# A helical minibinder against a zinc finger protein

The target is a zinc finger protein, possibly a single domain of it: MSEIVVYELDRPGAARSPAASSAGPASGAERRVRKVHAAPAAPGSRTTTGPRTLCGKDTFAMETAGWKPSEHPGAPWYPEEHASVVCPDCDAVMET

The starting binder has 67 residues: SEIDEILEFFREFFSRKGPEAMEYYDAIAEAAREMSPEEFRRRAEEHVKKMAAIYPGFEEEWRRRFG

Structure prediction before any mutation:
């Protein structure tokens, strides 16, 4: 079973409280990761996702992460820097 | 509209590839409801390039239709 990590992004310039107003250089911040999902790879591909995440959201507007679980043995299926925004439905499937 | 023309292209292409491929069309059509035409076209072009690895001829048909 081969899943690909994808990022659901916020809109450009959208901000949550800590980085929102002025602490960050809002002018340079493009897209923040709103949620981390996993999606099956498309048949015959190791880098292209299927049409939907494990939780059923479309992958068309999501960004493929450059992070691969197979390159980080002992780590979770997602980059730990995004652990607070991991989709719980995708995580449940990945841990089954 | 441009979104509708692009969606029709994807629908026609994926319908020829079978019901599994039609899931791509369904997902794209859902996402299109939340995008501006400019954003949708840019994403569609990127999507065609990615899918060309899976479906040979996809990018050629896209360029024939949309340049």
């Amino acid at each position: 079973m081969s899943e690909i990590v994808v990022y659901e992004l916020d809109r450009p310039g959208a901000a949550r409280s800590p980085a929102a107003s002025s602490a960050g250089p809002a002018s340079g911040a493009e897209r923040r990761v709103r949620k981390v999902h996993a999606a099956p790879a498309a048949p015959g591909s190791r880098t292209t996702t299927g049409p939907r995440t494990l939780c059923g959201k479309d992958t068309f507007a999501m960004e493929t992460a450059g992070w691969k679980p197979s390159e980080h043995p002992g780590a979770p299926w997602y980059p730990e820097e995004h652990a607070s925004v991991v989709c719980p439905d995708c995580d449940a499937v990945m841990e089954t | 509209s441009e979104i509708d023309e692009i969606l029709e292209f994807f629908r026609e292409f994926f319908s020829r590839k079978g019901p599994e491929a039609m899931e791509y069309y369904d997902a794209i059509a859902e996402a299109a409801r939340e995008m501006s035409p400019e954003e949708f076209r840019r994403r569609a072009e990127e999507h065609v390039k990615k899918m060309a690895a899976i479906y040979p001829g996809f990018e050629e048909e896209w360029r024939r239709r949309f340049g």

The site is mostly loop. Binder helix 2 lies along target T49, G50, P51, R52 and D58, while helix 3 reaches target S45 and T48. Between them, binder I28, A31, M35, F40, R43 and H47 gather around target F60.

All structures and binding changes here come from computation, not from measurement. Each trial mutates the best design so far, called the template. Residues belong to the binder unless marked as the target's.

## Helix 3 and the threonine stretch

Trial 1 introduces K50E and M51K, and the modelled interaction gets stronger. M51 only grazes target T48, whereas K51 hydrogen-bonds to it and to the backbone of target T49. A lysine amine suits a loop rich in oxygen atoms, and since position 50 stays marginal, K51 is the likelier contributor. Meanwhile, R43 trades its salt bridge with target E63 for a hydrogen bond to the backbone of target F60. Both mutations enter the template.

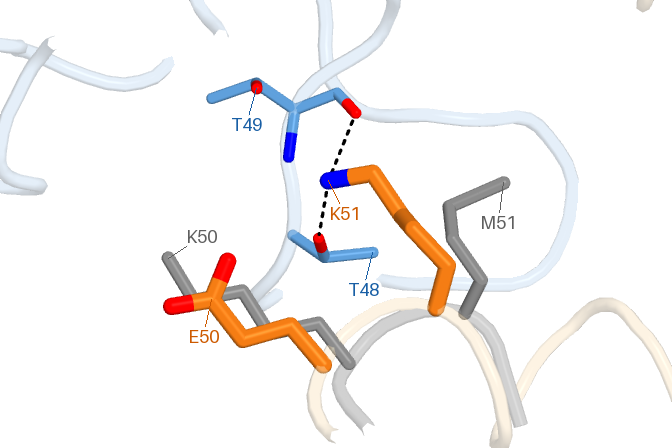
M51K and K50E beside target T48 and T49, with old side chains in gray, new ones in orange and target residues in blue. Here and below, any dashes link polar atoms that lie close in one sampled model; a bond that most other predictions lack is treated as absent in the text.

Trial 2 combines I28Y with I54N and is predicted to weaken binding sharply. In the template, I28 rests against target F60 and I54 against target T48. The variant cannot be placed with confidence, so we can only suspect that a bulky tyrosine or a polar asparagine disturbs that packing.

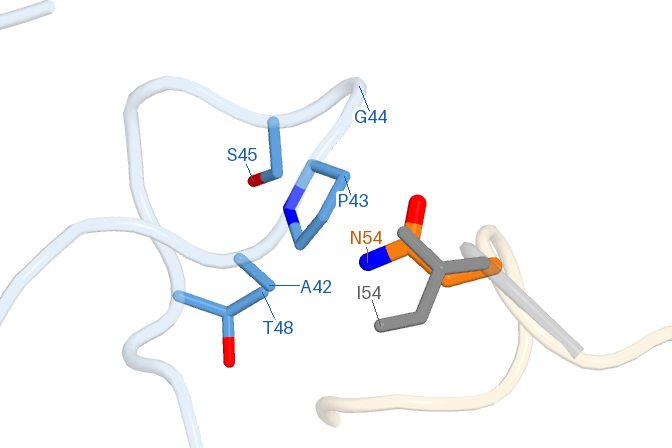
I54N, laid onto the template pose, near target A42 to S45 and T48.

## Around target D58 and F60

With E2R, E5R and E30R in trial 3, predicted binding is improved. E30 pairs with target R52 but sits near the like charge of target D58. R30 reverses the arrangement, pairing with the aspartate and facing the arginine. Positions 2 and 5, on helix 1, make no lasting target contact in either form. One compromise replaces another, so the contacts do not clearly explain the gain. All three arginines are kept.

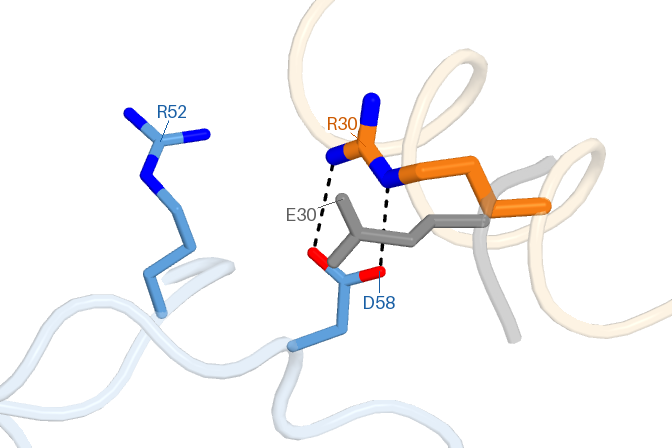
E30R with target R52 and D58.

A31I, in trial 4, underperforms in silico and is dropped. Both alanine and isoleucine touch target F60, so the larger residue finds no new partner. Its branched side chain probably crowds a space that a methyl group already fills.

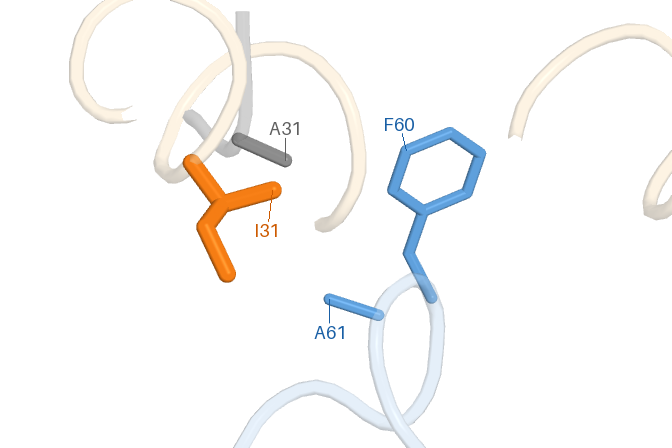
A31I next to target F60 and A61.

In trial 5, R30P and E39R make the modelled interaction much weaker. The template has salt bridges from R30 to target D58 and from E39 to target R31; the variant has no reliable pose. Proline may distort helix 2, and an arginine at 39 may be repelled by target R31.

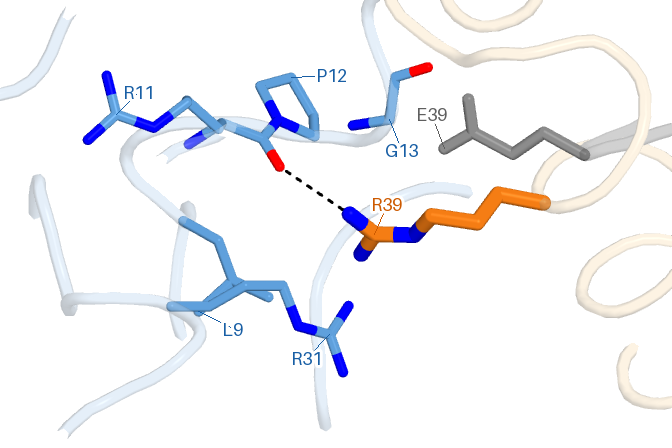
E39R near target L9, R11, P12, G13 and R31.

Trial 6 tries R43Y, H47D and E50I, and predicted binding is greatly reduced. E50 merely brushes target T48, but R43 and H47 both lie against target F60, with R43 also bonding to its backbone. No dependable pose emerges. Losing that bond, or putting a carboxylate against an aromatic ring, could be responsible.

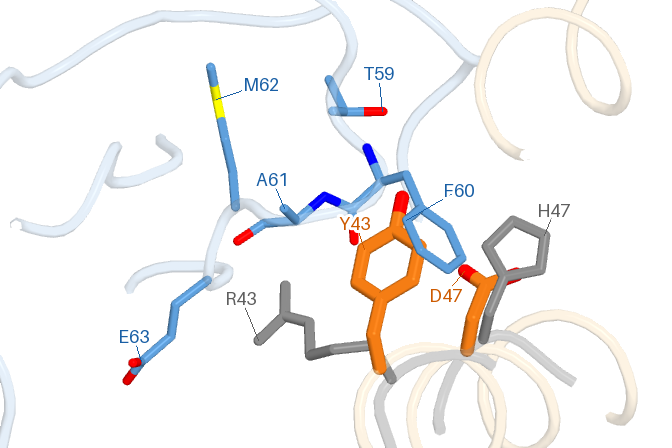
R43Y and H47D, laid onto the template pose, with target T59 to E63.

R43Y returns in trial 7 with A44L and I54E, and the variant underperforms badly in silico, again without a trustworthy pose. Leucine adds bulk where A44 just reaches target F60, and glutamate puts a charge where I54 skims target A42 to S45. R43Y is a suspect in both trials but is not isolated in either. The template remains that of trial 3.

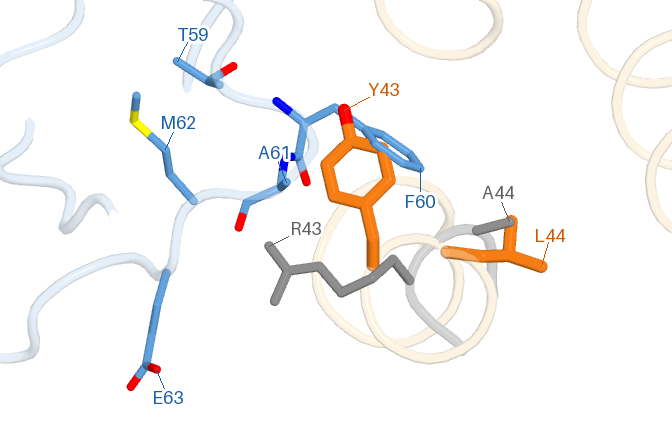
R43Y and A44L, laid onto the template pose, with target T59 to E63.

## Along the length of helix 3

Trial 8 pairs F14Y with A53E and is predicted to strengthen binding. A53 has no steady partner, but the longer E53 hydrogen-bonds to target S45 and T47. A carboxylate is a good acceptor for a serine- and threonine-rich loop. Position 14 stays off the interface, making E53 the more plausible cause. Both are carried forward.

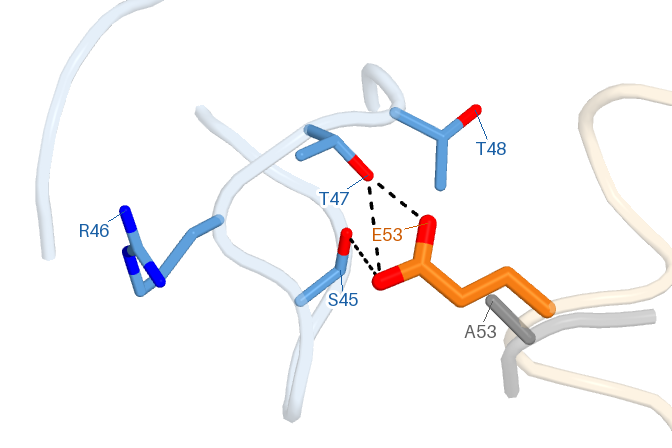
A53E beside target S45, R46, T47 and T48.

After E39D in trial 9, predicted binding is essentially unchanged. E39 packs against target P12 and pairs with target R31; the shorter aspartate loses the salt bridge and hardly reaches the proline. These contacts apparently contribute little, so their loss alone is unlikely to explain trial 5. The template keeps E39.

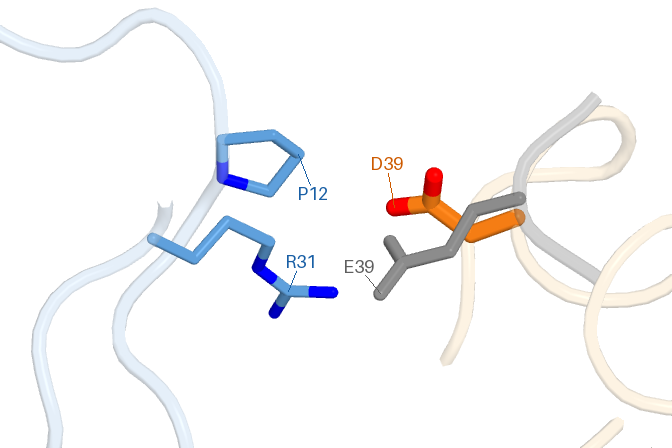
E39D with target P12 and R31.

Trial 10 makes the single mutation E46I, which outperforms the template in silico. Neither residue holds a contact with the target, so the interface offers no direct explanation. An effect on the binder's own helix or overall charge is possible. I46 joins the template.

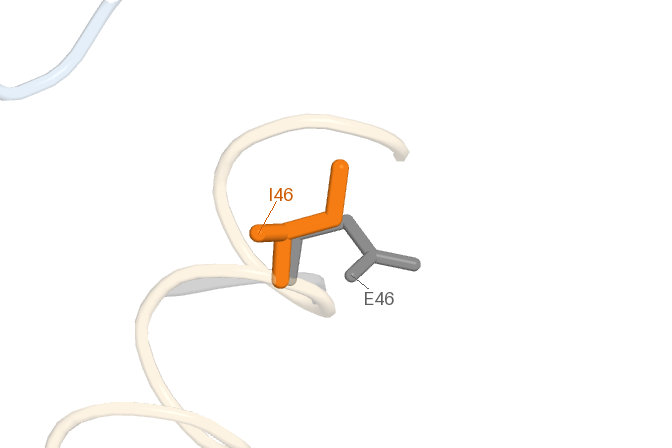
E46I, with no target residue close enough to be drawn.

## The target loop from T48 to R52

E23L, Y24Q and A27L, in trial 11, greatly weaken the modelled interaction. In the template, E23 packs against target P51 and pairs with target R52, Y24 bonds to the backbone of target T49, and A27 touches target D58. The variant adopts a different pose: L23 leaves the interface, Q24 grazes target L9 and A61, and L27 meets target L9, A61 and E63. The new contacts apparently cannot replace the old.

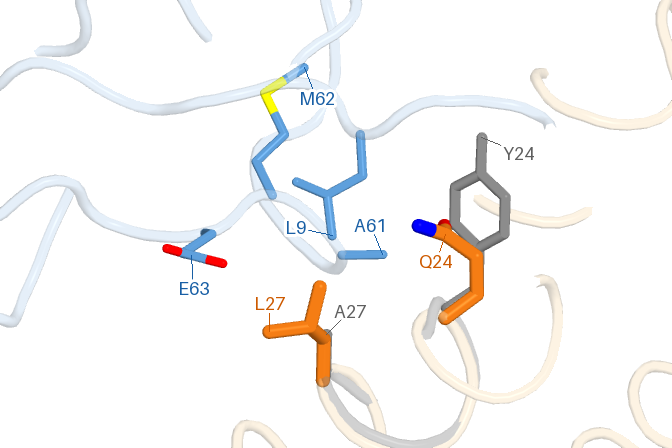
A27L and Y24Q near target L9, A61, M62 and E63, with the old binder laid onto the new pose.

Trial 12 couples E23L with K51Y, and predicted binding falls steeply. L23 still touches target P51 but cannot form the salt bridge to target R52. Y51 packs against target T48 and hydrogen-bonds to target T49, but lacks the lysine's charge and its bond to target T48. Either mutation could account for the drop.

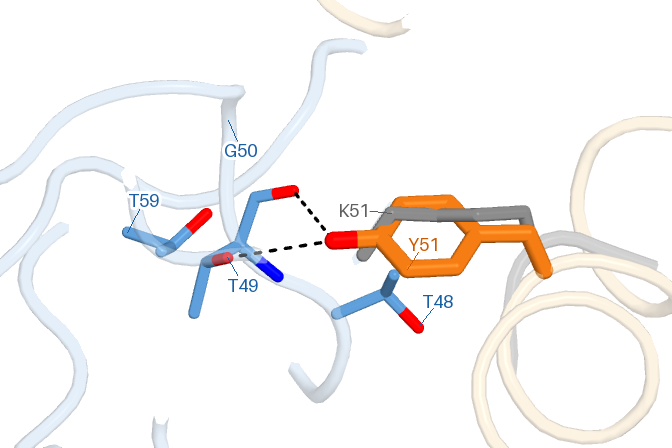
K51Y among target T48, T49, G50 and T59.

In trial 13, E23Y and I54W are predicted to weaken binding severely. Y23 likewise keeps target P51 and loses the salt bridge. W54 adds target A42 to the contact with target T48, and E50 gains contacts with target T47, but K51 loses its hydrogen bonds to target T48 and T49. The large indole may shift the loop away from the lysine. More contact is not necessarily better contact.

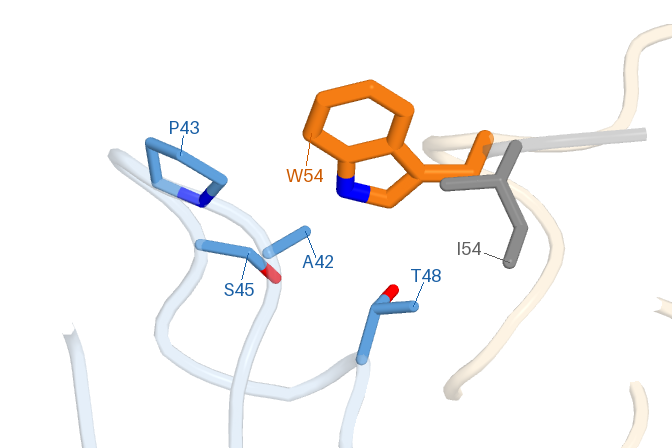
I54W with target A42, P43, S45 and T48.

Y24H alone, in trial 14, leaves the modelled interaction far weaker. Histidine preserves the packing against target G50 and P51, but the hydrogen bond to the backbone of target T49 disappears. The tyrosine's reach and hydroxyl therefore seem essential, which may also help explain trial 11. The template is still that of trial 10.

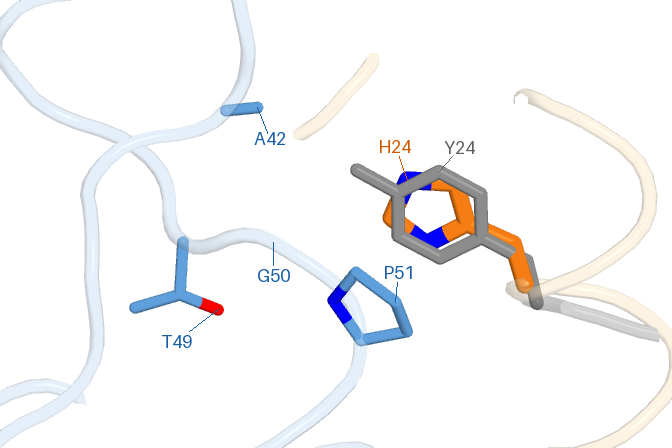
Y24H against target A42, T49, G50 and P51.

## Charged residues at the rim

Trial 15 brings R30Y and A44I, and predicted binding is much reduced. Y30 gives up the salt bridge and only brushes target D58, while I44 presses on target F60, which alanine scarcely reaches. R43 regains its pairing with target E63, but K51 stops packing against target T48. Crowding around the phenylalanine is one possible cause, echoing A31I. Neither mutation is kept.

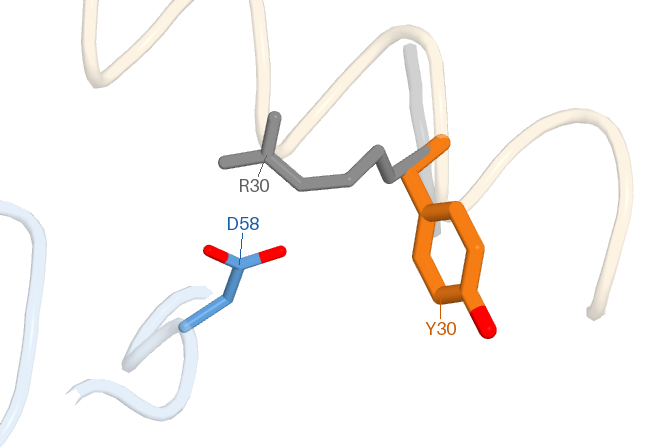
R30Y beside target D58.

The reversion R30E, in trial 16, performs about the same in silico, so R30 stays. E30 pairs with target R52 in place of target D58, while E23 loses its own bridge to that arginine. Either charge seems to find a partner here. This cautions against crediting E30R alone for trial 3.

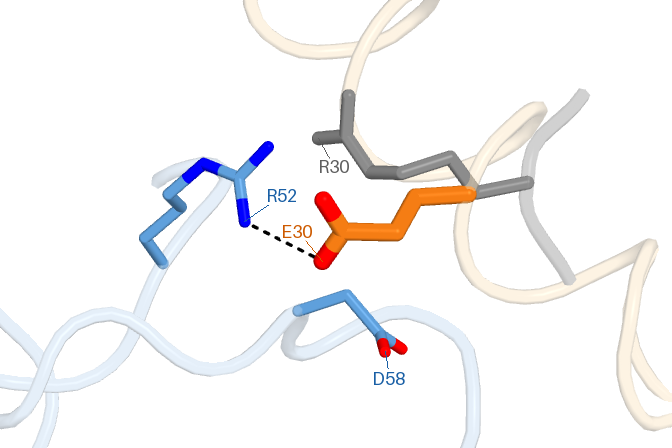
R30E with target R52 and D58.

With E53Y in trial 17, the modelled interaction gets weaker, and the mutation is discarded. Tyrosine loses the hydrogen bonds to target S45 and T47 and only skims the threonine. New packing between I54 and target A42 does not compensate. This supports the inference that E53 contributes to the gain in trial 8.

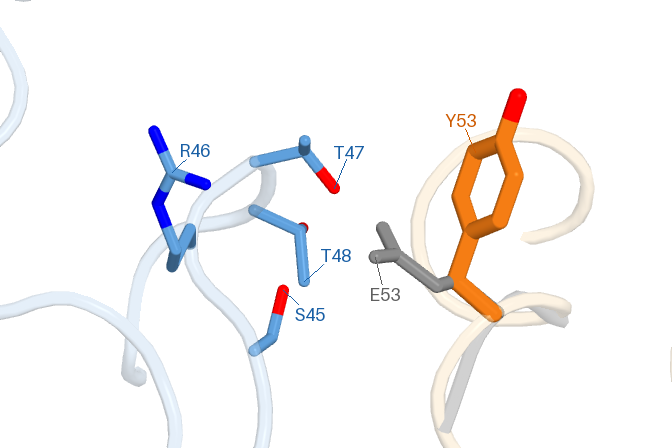
E53Y beside target S45, R46, T47 and T48.

## The interface as a whole

The best design comes from trial 10 and carries E2R, E5R, F14Y, E30R, E46I, K50E, M51K and A53E: SRIDRILEFFREFYSRKGPEAMEYYDAIARAAREMSPEEFRRRAEIHVKEKAEIYPGFEEEWRRRFG

Its interface is modelled with confidence, and its predicted binding is far stronger than that of the starting design.

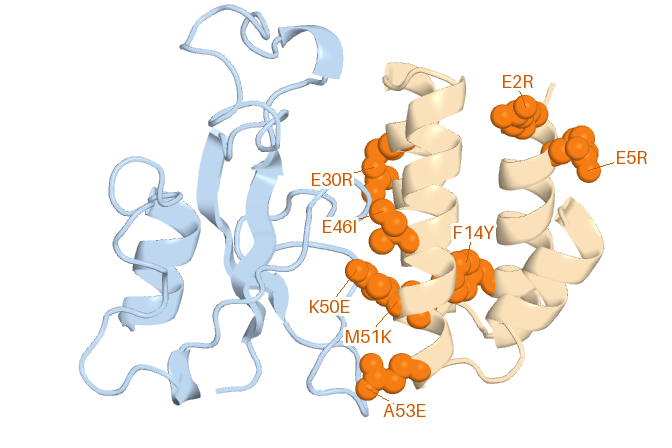
The final complex, with the target in pale blue, the binder in pale orange and side chains that differ from the start as orange spheres.

The predictions favor a binder that hydrogen-bonds to the target loop from S45 to T49. Tyrosine at 24 and glutamate at 53 have the clearest support, from single mutations. Lysine at 51, with isoleucine at 54 nearby and glutamate at 23 facing target R52, is supported only by combined changes.

Around target F60, the predictions favor retaining I28, M35, F40, R43 and H47, with a small residue at 31 and probably at 44. Position 30 accepts either charge, and position 39 either acidic residue. Isoleucine is preferred to glutamate at 46, for reasons the contacts do not reveal. The changes to avoid are those that crowd target F60, risk breaking helix 2, or trade the loop's hydrogen bonds for bulk.